# Designing a minibinder for a PadR regulator domain

The target is the transcription regulator PadR N-terminal domain-containing protein from Bacillota.

Target sequence: MSRANSLQTEQLTDSAYYILLALIVPRHGYAIMKYIEELTDGEVKIGPATLYTLIKKMQKTGYILLNEDDDDRRKTYQLTAKGEWVITAEIERRLRMARHGNAALHQSKEEASHEKE

Starting binder: MISREDLRELAREFLRLVRDYFRELIRRFGGGDEDDDDFDDDLLEFLADLFEDFEETGDASEDELKRYFFPDVPDDETFRELLRRYRKLMA

Predicted starting complex, target first:
């Protein structure tokens, strides 16, 4: 059994990834849930329980902060500088993974073509 | 005639009911800090903010409320009773 249950600063679960993506623009909690579902066409849905758990963890680790400057009492979350770095690094990591997959698929097609010569 | 203080007590009762629902979900799936002394008050404030934001969108339908907040409520009658109490408190 893996003992790596701590949130790493550079590797995110899919749910944490999408929450940080939604907060590239400051948003209140309901807007986060709605944005993620719309972005992913319903493939990823984040409910209040999951949102609460991850938001509190991200606040504790310094990835996000709660902004209460608005006089109409609307509370928004936003990324810290650390959070911006984390999501940027994770996007690049996932792009590299996708590039590796495409390269492997291309290699398989190239080898199949040579065998048919 | 309900006093302002009685309305606030009803709102607190509803939010406690909703809190217990979400606390149970977090307990089933979470490994968080549920034992924190401030956990109950913090969850209640978080949920109140979510419901306030939901109501302020202007397109807060019963289907969206059930879809995003209460997907695990077992039947529509139970959900509609929760909704009636919520709408009454927010009116």
């Amino acid at each position: 059994m893996s003992r790596a249950n701590s949130l790493q600063t550079e590797q995110l679960t899919d749910s944490a990834y999408y929450i940080l993506l939604a907060l590239i623009v400051p948003r209140h909690g309901y807007a986060i849930m709605k944005y993620i579902e719309e972005l992913t066409d319903g493939e990823v849905k984040i409910g209040p329980a999951t949102l609460y758990t991850l938001i509190k963890k991200m606040q504790k680790t310094g990835y996000i902060l709660l902004n209460e400057d608005d006089d109409d009492r609307r509370k928004t979350y936003q990324l810290t500088a650390k959070g911006e770095w984390v999501i940027t690094a994770e996007i690049e990591r996932r792009l590299r993974m996708a590039r590796h997959g495409n390269a492997a698929l291309h290699q398989s097609k190239e080898e199949a073509s040579h065998e048919k010569e | 005639m309900i006093s302002r203080e009685d309305l606030r007590e009803l709102a607190r009762e509803f939010l406690r009911l909703v809190r217990d629902y979400f606390r149970e979900l977090i307990r089933r799936f979470g490994g968080g800090d549920e034992d924190d002394d401030d956990f109950d008050d913090d969850l209640l404030e978080f949920l109140a903010d979510l419901f306030e934001d939901f109501e302020e969108t202007g397109d807060a339908s019963e289907d969206e409320l059930k879809r995003y907040f209460f997907p695990d409520v077992p039947d529509d009658e139970t959900f509609r009773e929760l909704l009636r109490r919520y709408r009454k408190l927010m009116a």

All structures and binding effects here come from prediction, so they are informed guesses rather than measurements.

## Around the target's Y30 and Y52

In the binder's second helix, F39 rests on target Y52, and L50 sits against target G29, Y30, M33 and P48. Do F39→Q and L50→N together send predicted binding up, down or leave it flat?

Far down, so the starting design remains the reference, the best design so far. The candidate has no reliable pose from which to read contacts. Putting polar amides in place of hydrophobic side chains probably removes packing, though either mutation could be responsible.

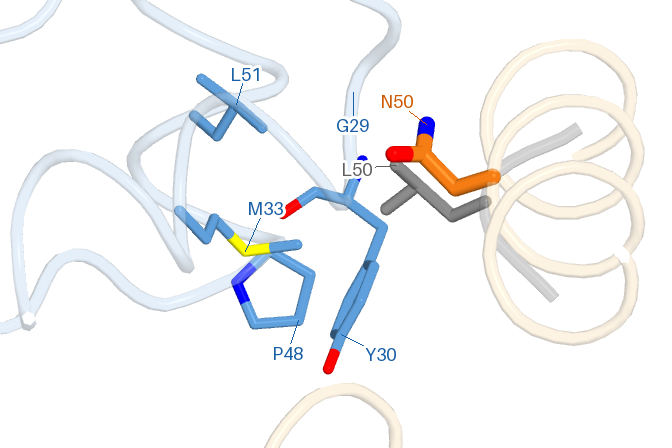
Binder L50→N near target G29, Y30, M33 and P48, with the old side chain gray, the new one orange and target residues blue. The close-ups each come from a single predicted structure, whose polar contacts are dashed; the description keeps to bonds found in a majority of the models.

Y21 and F29, in the binder's first helix, make no lasting contact with the target. How would you rate Y21→E with F29→E?

Beneficial, by prediction, and this candidate becomes the reference. Binder E29 now lies against target T53, while E21 stays out of contact and binder E45 loses its salt bridge to target K75. Extra negative charge may suit this lysine-rich face, but the two mutations cannot be separated.

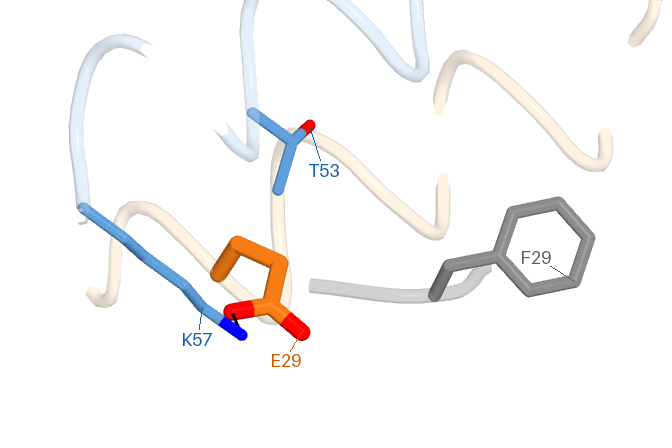
Binder F29→E beside target T53 and K57, with the old binder laid onto the new pose.

Binder E52, in the second helix, has no steady partner, and E64, in the third, only grazes target Y30. Is predicted binding diminished by E52→D with E64→F?

Yes, and the reference stays. Binder D52 forms a salt bridge with target R74 and F64 lies against target Y30, but binder D49 loses its bridge to target K75. That exchange may be unfavorable, although the contacts do not clearly explain the drop.

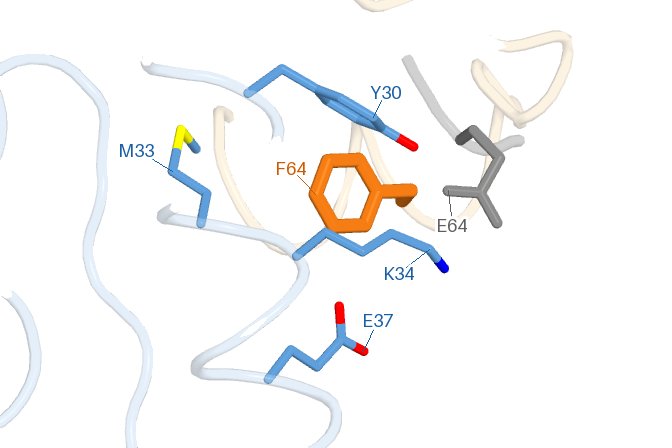
Binder E64→F near target Y30, M33, K34 and E37.

Binder L50 covers the target's G29, Y30, M33 and P48, and F54, a turn further on, leans on target Y30. Would you say L50→Q with F54→V loses or gains affinity?

It loses a great deal of predicted affinity and is dropped. Binder Q50 hydrogen-bonds to the backbone of target G29 and Y30 but no longer reaches M33 or P48, while V54 still meets target Y30. The hydrogen bonds seem a poor substitute for hydrophobic packing, and the smaller valine may add to the loss.

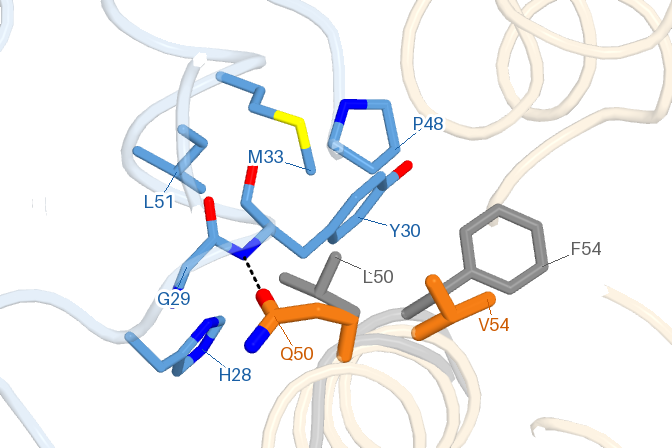
Binder L50→Q and F54→V near target H28, G29, Y30, M33 and P48.

Y68, in the binder's third helix, lies across target Y30, M33, K34 and E37, while binder E52 has no regular contact. Up, down or flat for E52→Q with Y68→L?

About flat in the prediction, so the reference is unchanged. Binder L68 meets the same target residues, and Q52 remains free. Nearby, binder E64 gains a salt bridge to target K34 and binder R67 stops packing against target E37. Position 68 apparently does not need an aromatic ring.

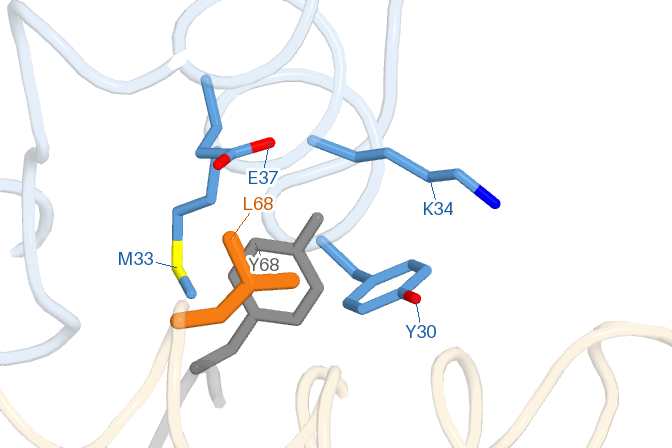
Binder Y68→L against target Y30, M33, K34 and E37.

In the binder's second helix, L47 just brushes target P48, and L50 spans target G29, Y30, M33 and P48. What is your rating of L47→F with L50→F?

Harmful, the prediction suggests, and neither is kept. Binder F47 settles against target P48, but F50 gives up that contact. Binder Y68 also comes away from target E37, and binder R4 approaches the like-charged target R73. Two larger rings may crowd a spot that leucine fits well.

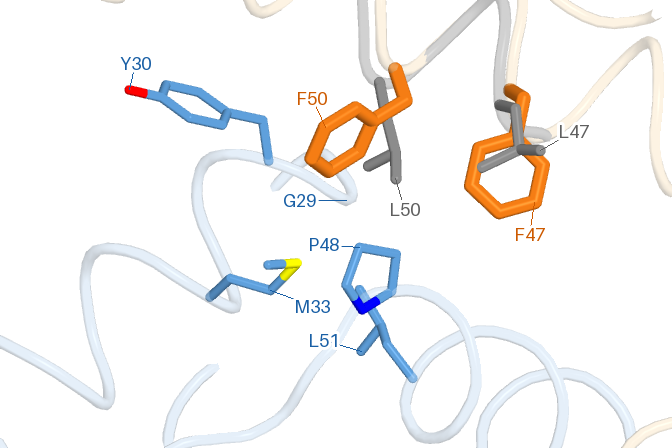
Binder L47→F and L50→F near target G29, Y30, M33 and P48.

Binder L43, also in the second helix, touches target Y52, whereas binder E52 holds on to nothing. Do L43→V and E52→G diminish predicted binding?

No, it is about the same, and the reference stands. Binder V43 still reaches target Y52, G52 makes no contact, and binder F69 picks up target M33. A shorter hydrophobic side chain seems sufficient at 43.

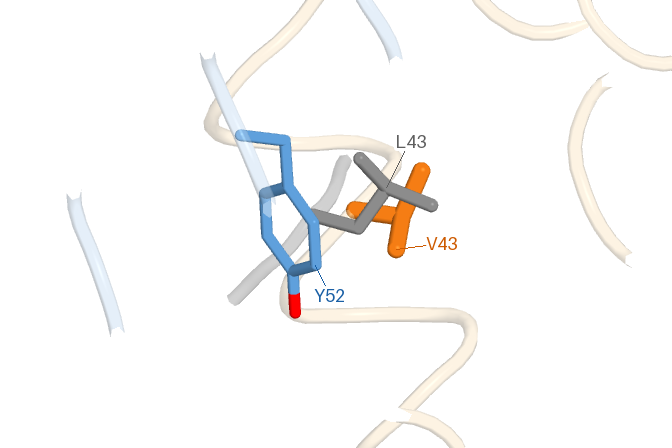
Binder L43→V beside target Y52.

Binder L50 and Y68 both contact target Y30 and M33, with L50 extending to target G29 and P48, and Y68 to target K34 and E37. Is affinity lost or gained with L50→S and Y68→F?

Predicted affinity is lost, so both are discarded. Binder F68 keeps the tyrosine's contacts, whereas S50 only skims target G29 and Y30. The small, polar serine is the likelier cause, especially since position 68 has already tolerated losing its hydroxyl.

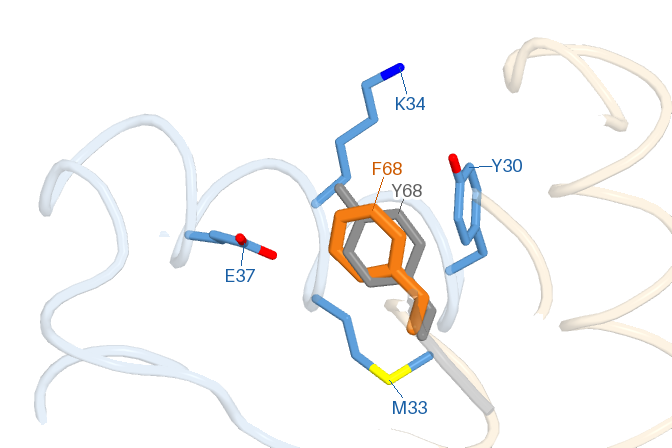
Binder Y68→F against target Y30, M33, K34 and E37.

## Along the target helix from P48 to K57

In the current reference, I26 in the binder's first helix has no steady contact, and binder L43 rests on target Y52. Which way does binding move with I26→Y and L43→V?

Up, as modelled, giving a new reference with both mutations. Binder Y26 reaches target Y52, T53 and K56, and V43 keeps target Y52. Binder F22 also gains target Y52, and binder L25 gains target T50 and T53. Since L43→V made little difference in an earlier pairing, the tyrosine's longer reach is the more plausible source of the gain.

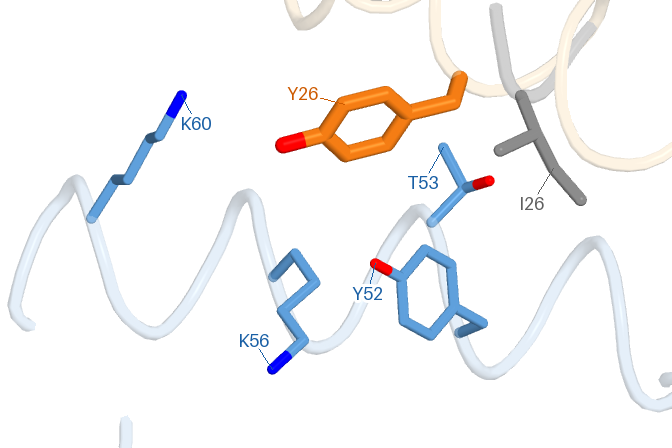
Binder I26→Y near target Y52, T53 and K56.

G30, in the binder's first helix, makes no stable contact. Binder T57, in the second, hydrogen-bonds to target H28 and R74 and lies against target H28 and Y30. How do G30→F and T57→S rate?

Beneficial, according to the prediction, and both are carried forward. Binder F30 lies against target K56 and K57, while S57 retains only target Y30. Binder L25 and Y26 let go of target T53, and Y26 also leaves target K56. A ring can pack against the hydrocarbon stems of lysines, which may outweigh those losses, though neither mutation is tested alone.

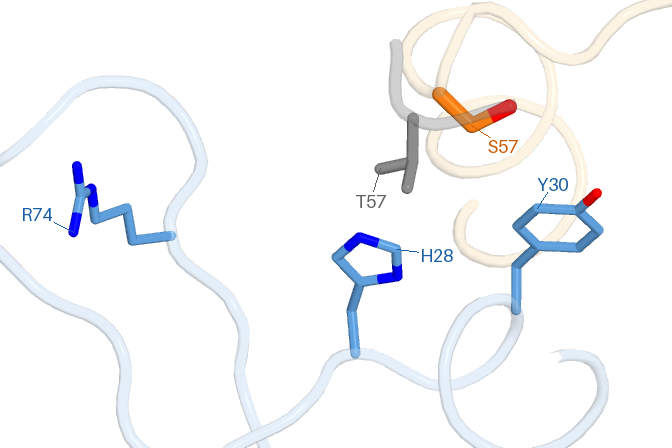
Binder T57→S near target H28, Y30 and R74.

F46, in the binder's second helix, sits against target L51 and Y52, and binder S57 touches target Y30. Is predicted binding weaker with F46→V and S57→V?

Yes, much weaker, and the reference is retained. The binder adopts a different pose, with V46 on target Y52 and T53 and V57 out of contact. The lost phenyl ring may have been fixing the binder's position, though the change at 57 could also contribute.

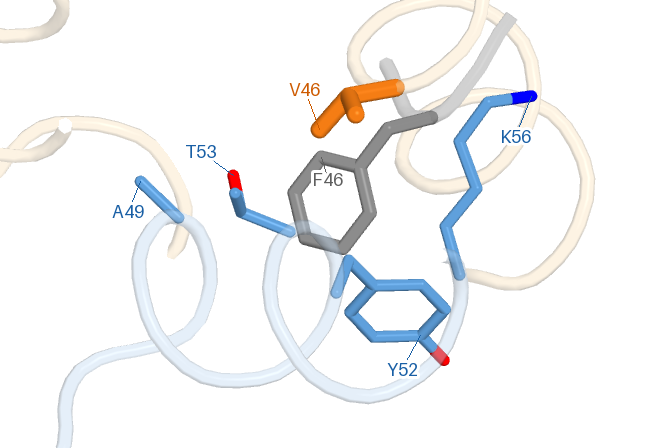
Binder F46→V near target A49, Y52, T53 and K56, with the old binder laid onto the new pose.

In the binder's first helix, F22 contacts target P48, A49 and Y52, and Y26 contacts target Y52. Could you say whether F22→Y with Y26→L loses or gains affinity?

It is predicted to lose affinity and is set aside. Binder Y22 keeps target A49 and Y52 but misses P48, and L26 only glances off target T53. Binder E21 leaves target A49, while binder F39 gains target Y52. A looser fit of the first helix probably explains the decline.

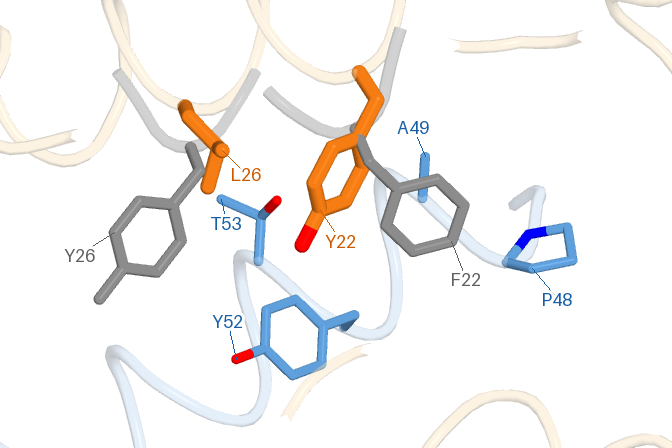
Binder F22→Y and Y26→L near target P48, A49, Y52 and T53.

Binder F22 and F46 both meet target Y52, with F22 also on target P48 and A49, and F46 on target L51. Do F22→V and F46→I take binding up, down or nowhere?

Sharply down in the prediction, so the reference holds. Binder V22 loses target P48 and I46 loses target L51. Binder D42 also loses its hydrogen bond to target Y52, and new hydrogen bonds from binder D53 to the backbone of target G29 and Y30 do not rescue the candidate. The smaller, branched side chains probably cannot fill the space the rings occupied.

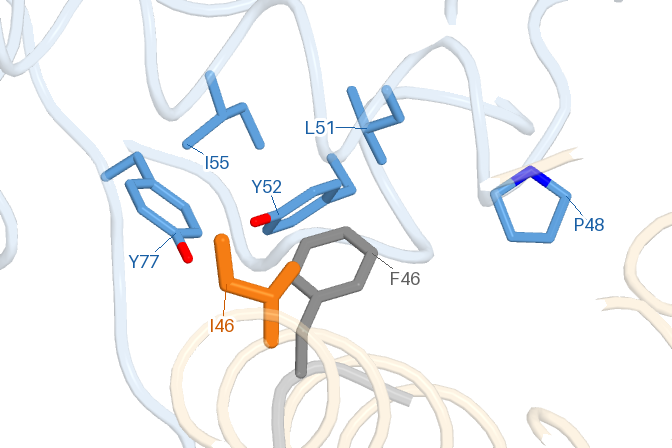
Binder F46→I near target P48, L51, Y52 and I55.

D42, in the binder's second helix, packs against and hydrogen-bonds to target Y52, and forms a salt bridge with target K56. Binder R23, in the first helix, has no fixed partner. How would you judge R23→E with D42→E?

Neutral, by prediction, and the reference stays. Binder E42 preserves the hydrogen bond and salt bridge, E23 remains unengaged, and binder Y26 regains target K56. The carboxylate at 42 seems to matter more than the length of its side chain.

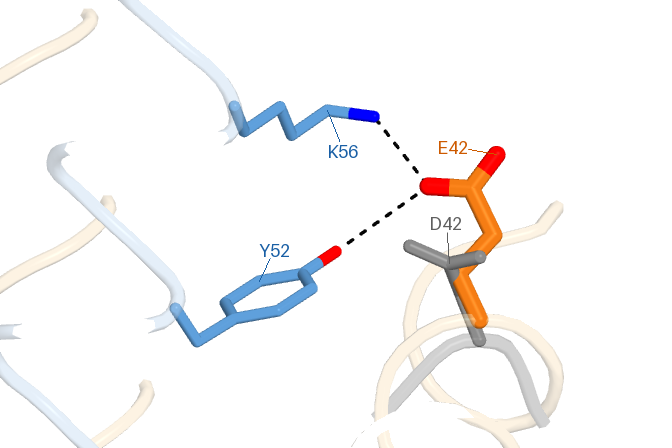
Binder D42→E beside target Y52 and K56.

Binder F46 rests on target L51 and Y52, and F69, in the binder's third helix, rests on target P48. Do F46→G and F69→M reduce predicted binding?

Yes, greatly, and neither is adopted. Binder G46 hardly reaches target Y52, and M69 only brushes target Y30, M33 and P48. Binder F22 also loses target P48, and binder D42 its hydrogen bond to target Y52. Glycine probably leaves a cavity and may weaken the helix. Every candidate that replaces F46 has fared far worse, although always with a second mutation.

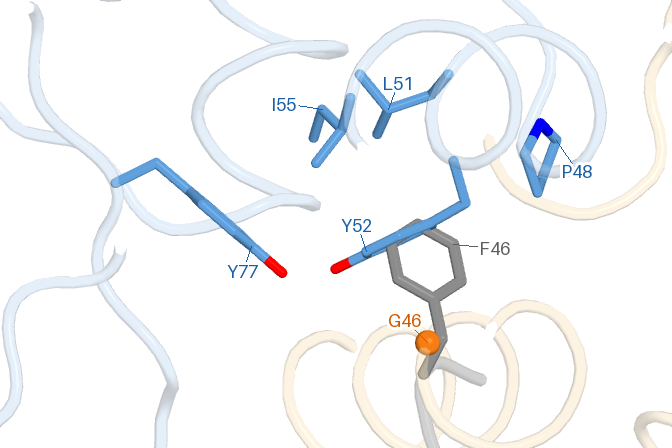
Binder F46→G near target P48, L51, Y52 and I55.

## The target's loops and the helix bearing Y30

D53, in the binder's second helix, touches and hydrogen-bonds to target H28. Binder P71, in the loop after the third helix, lies against target K45 and G47. Is there a gain or a loss from D53→N with P71→V?

Neither, as far as the prediction shows, so the reference is kept. Binder N53 loses the hydrogen bond but packs against target H28 and R74, and V71 keeps the proline's partners. Largely preserved packing may explain why so little changes.

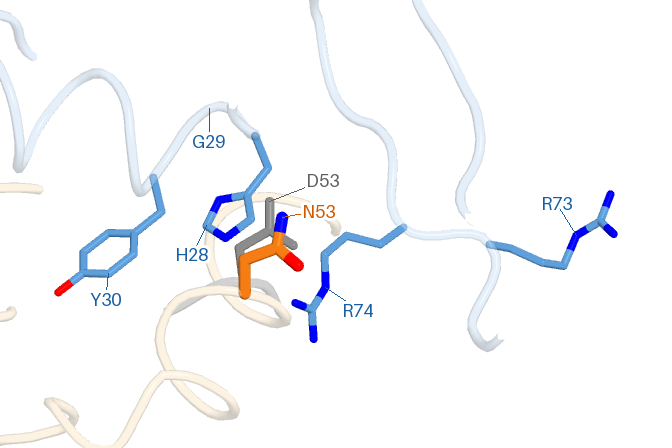
Binder D53→N near target H28, G29, Y30 and R74.

Binder E56, in the second helix, scarcely reaches target R73, and binder Y68 covers target Y30, M33, K34 and E37. Is binding up, down or flat with E56→Y and Y68→W?

Roughly flat, as computed, and the reference stands. Binder Y56 meets target R74, while W68 keeps the old contacts, hydrogen-bonds to target Y30 and extends to target K45. However, binder P71 loses target K45 and G47, so the gains and losses may cancel.

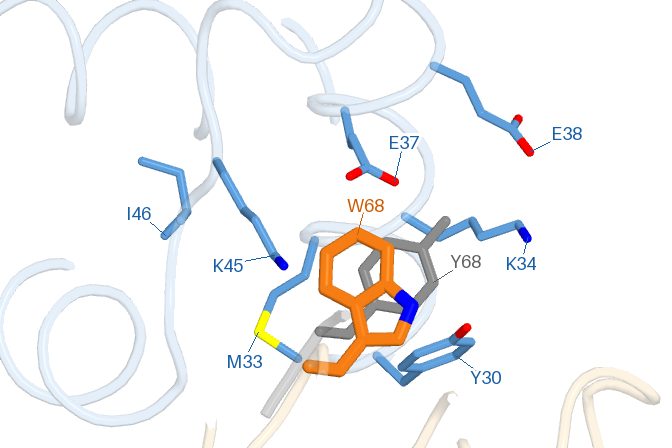
Binder Y68→W near target Y30, M33, K34, E37 and K45.

## What this target wants

The best design carries Y21→E, I26→Y, F29→E, G30→F, L43→V and T57→S. It is predicted to bind far better than the starting design, with a confidently modelled interface.

Final binder: MISREDLRELAREFLRLVRDEFRELYRREFGGDEDDDDFDDDVLEFLADLFEDFEESGDASEDELKRYFFPDVPDDETFRELLRRYRKLMA

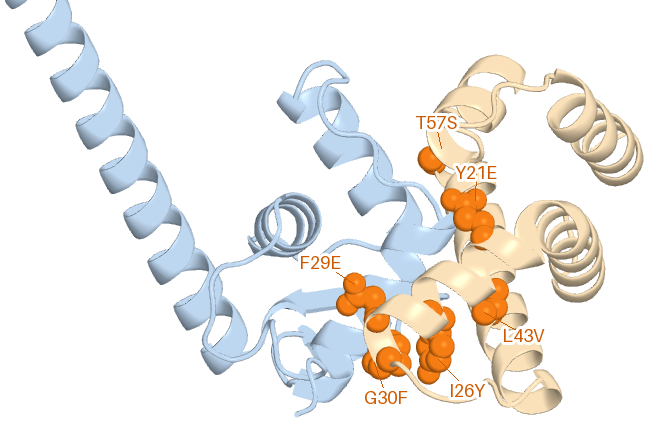
The whole final complex, with the target pale blue, the binder pale orange and the side chains that differ from the start as orange spheres.

The predictions favor a closely fitted hydrophobic center. That means binder F46 against target L51 and Y52, binder L50 against target G29, Y30, M33 and P48, and binder F22 against target P48, A49 and Y52. Because mutations come in pairs, these preferences are inferences, best supported at 46 and 50.

Along the binder's first helix, the favored designs place aromatic rings at 26 and 30, against target Y52 and target K56 and K57 respectively. Acidic side chains complement the target's lysines: binder E29 pairs with target K57, D49 with target K75, and either aspartate or glutamate at 42 with target K56.

There is more freedom at binder position 68, where tyrosine, leucine and tryptophan all cover the target's Y30, M33, K34 and E37. Leucine or valine serves at 43, and changes at 53 and 71 appear tolerated.

The predictions argue against shrinking binder F46, making L50 polar or bulkier, or stripping the rings from F22, Y26, F54 and F69, though the last two are each tested only alongside a change at the center. New hydrogen bonds or salt bridges are no assurance of a predicted gain, least of all when hydrophobic packing is lost.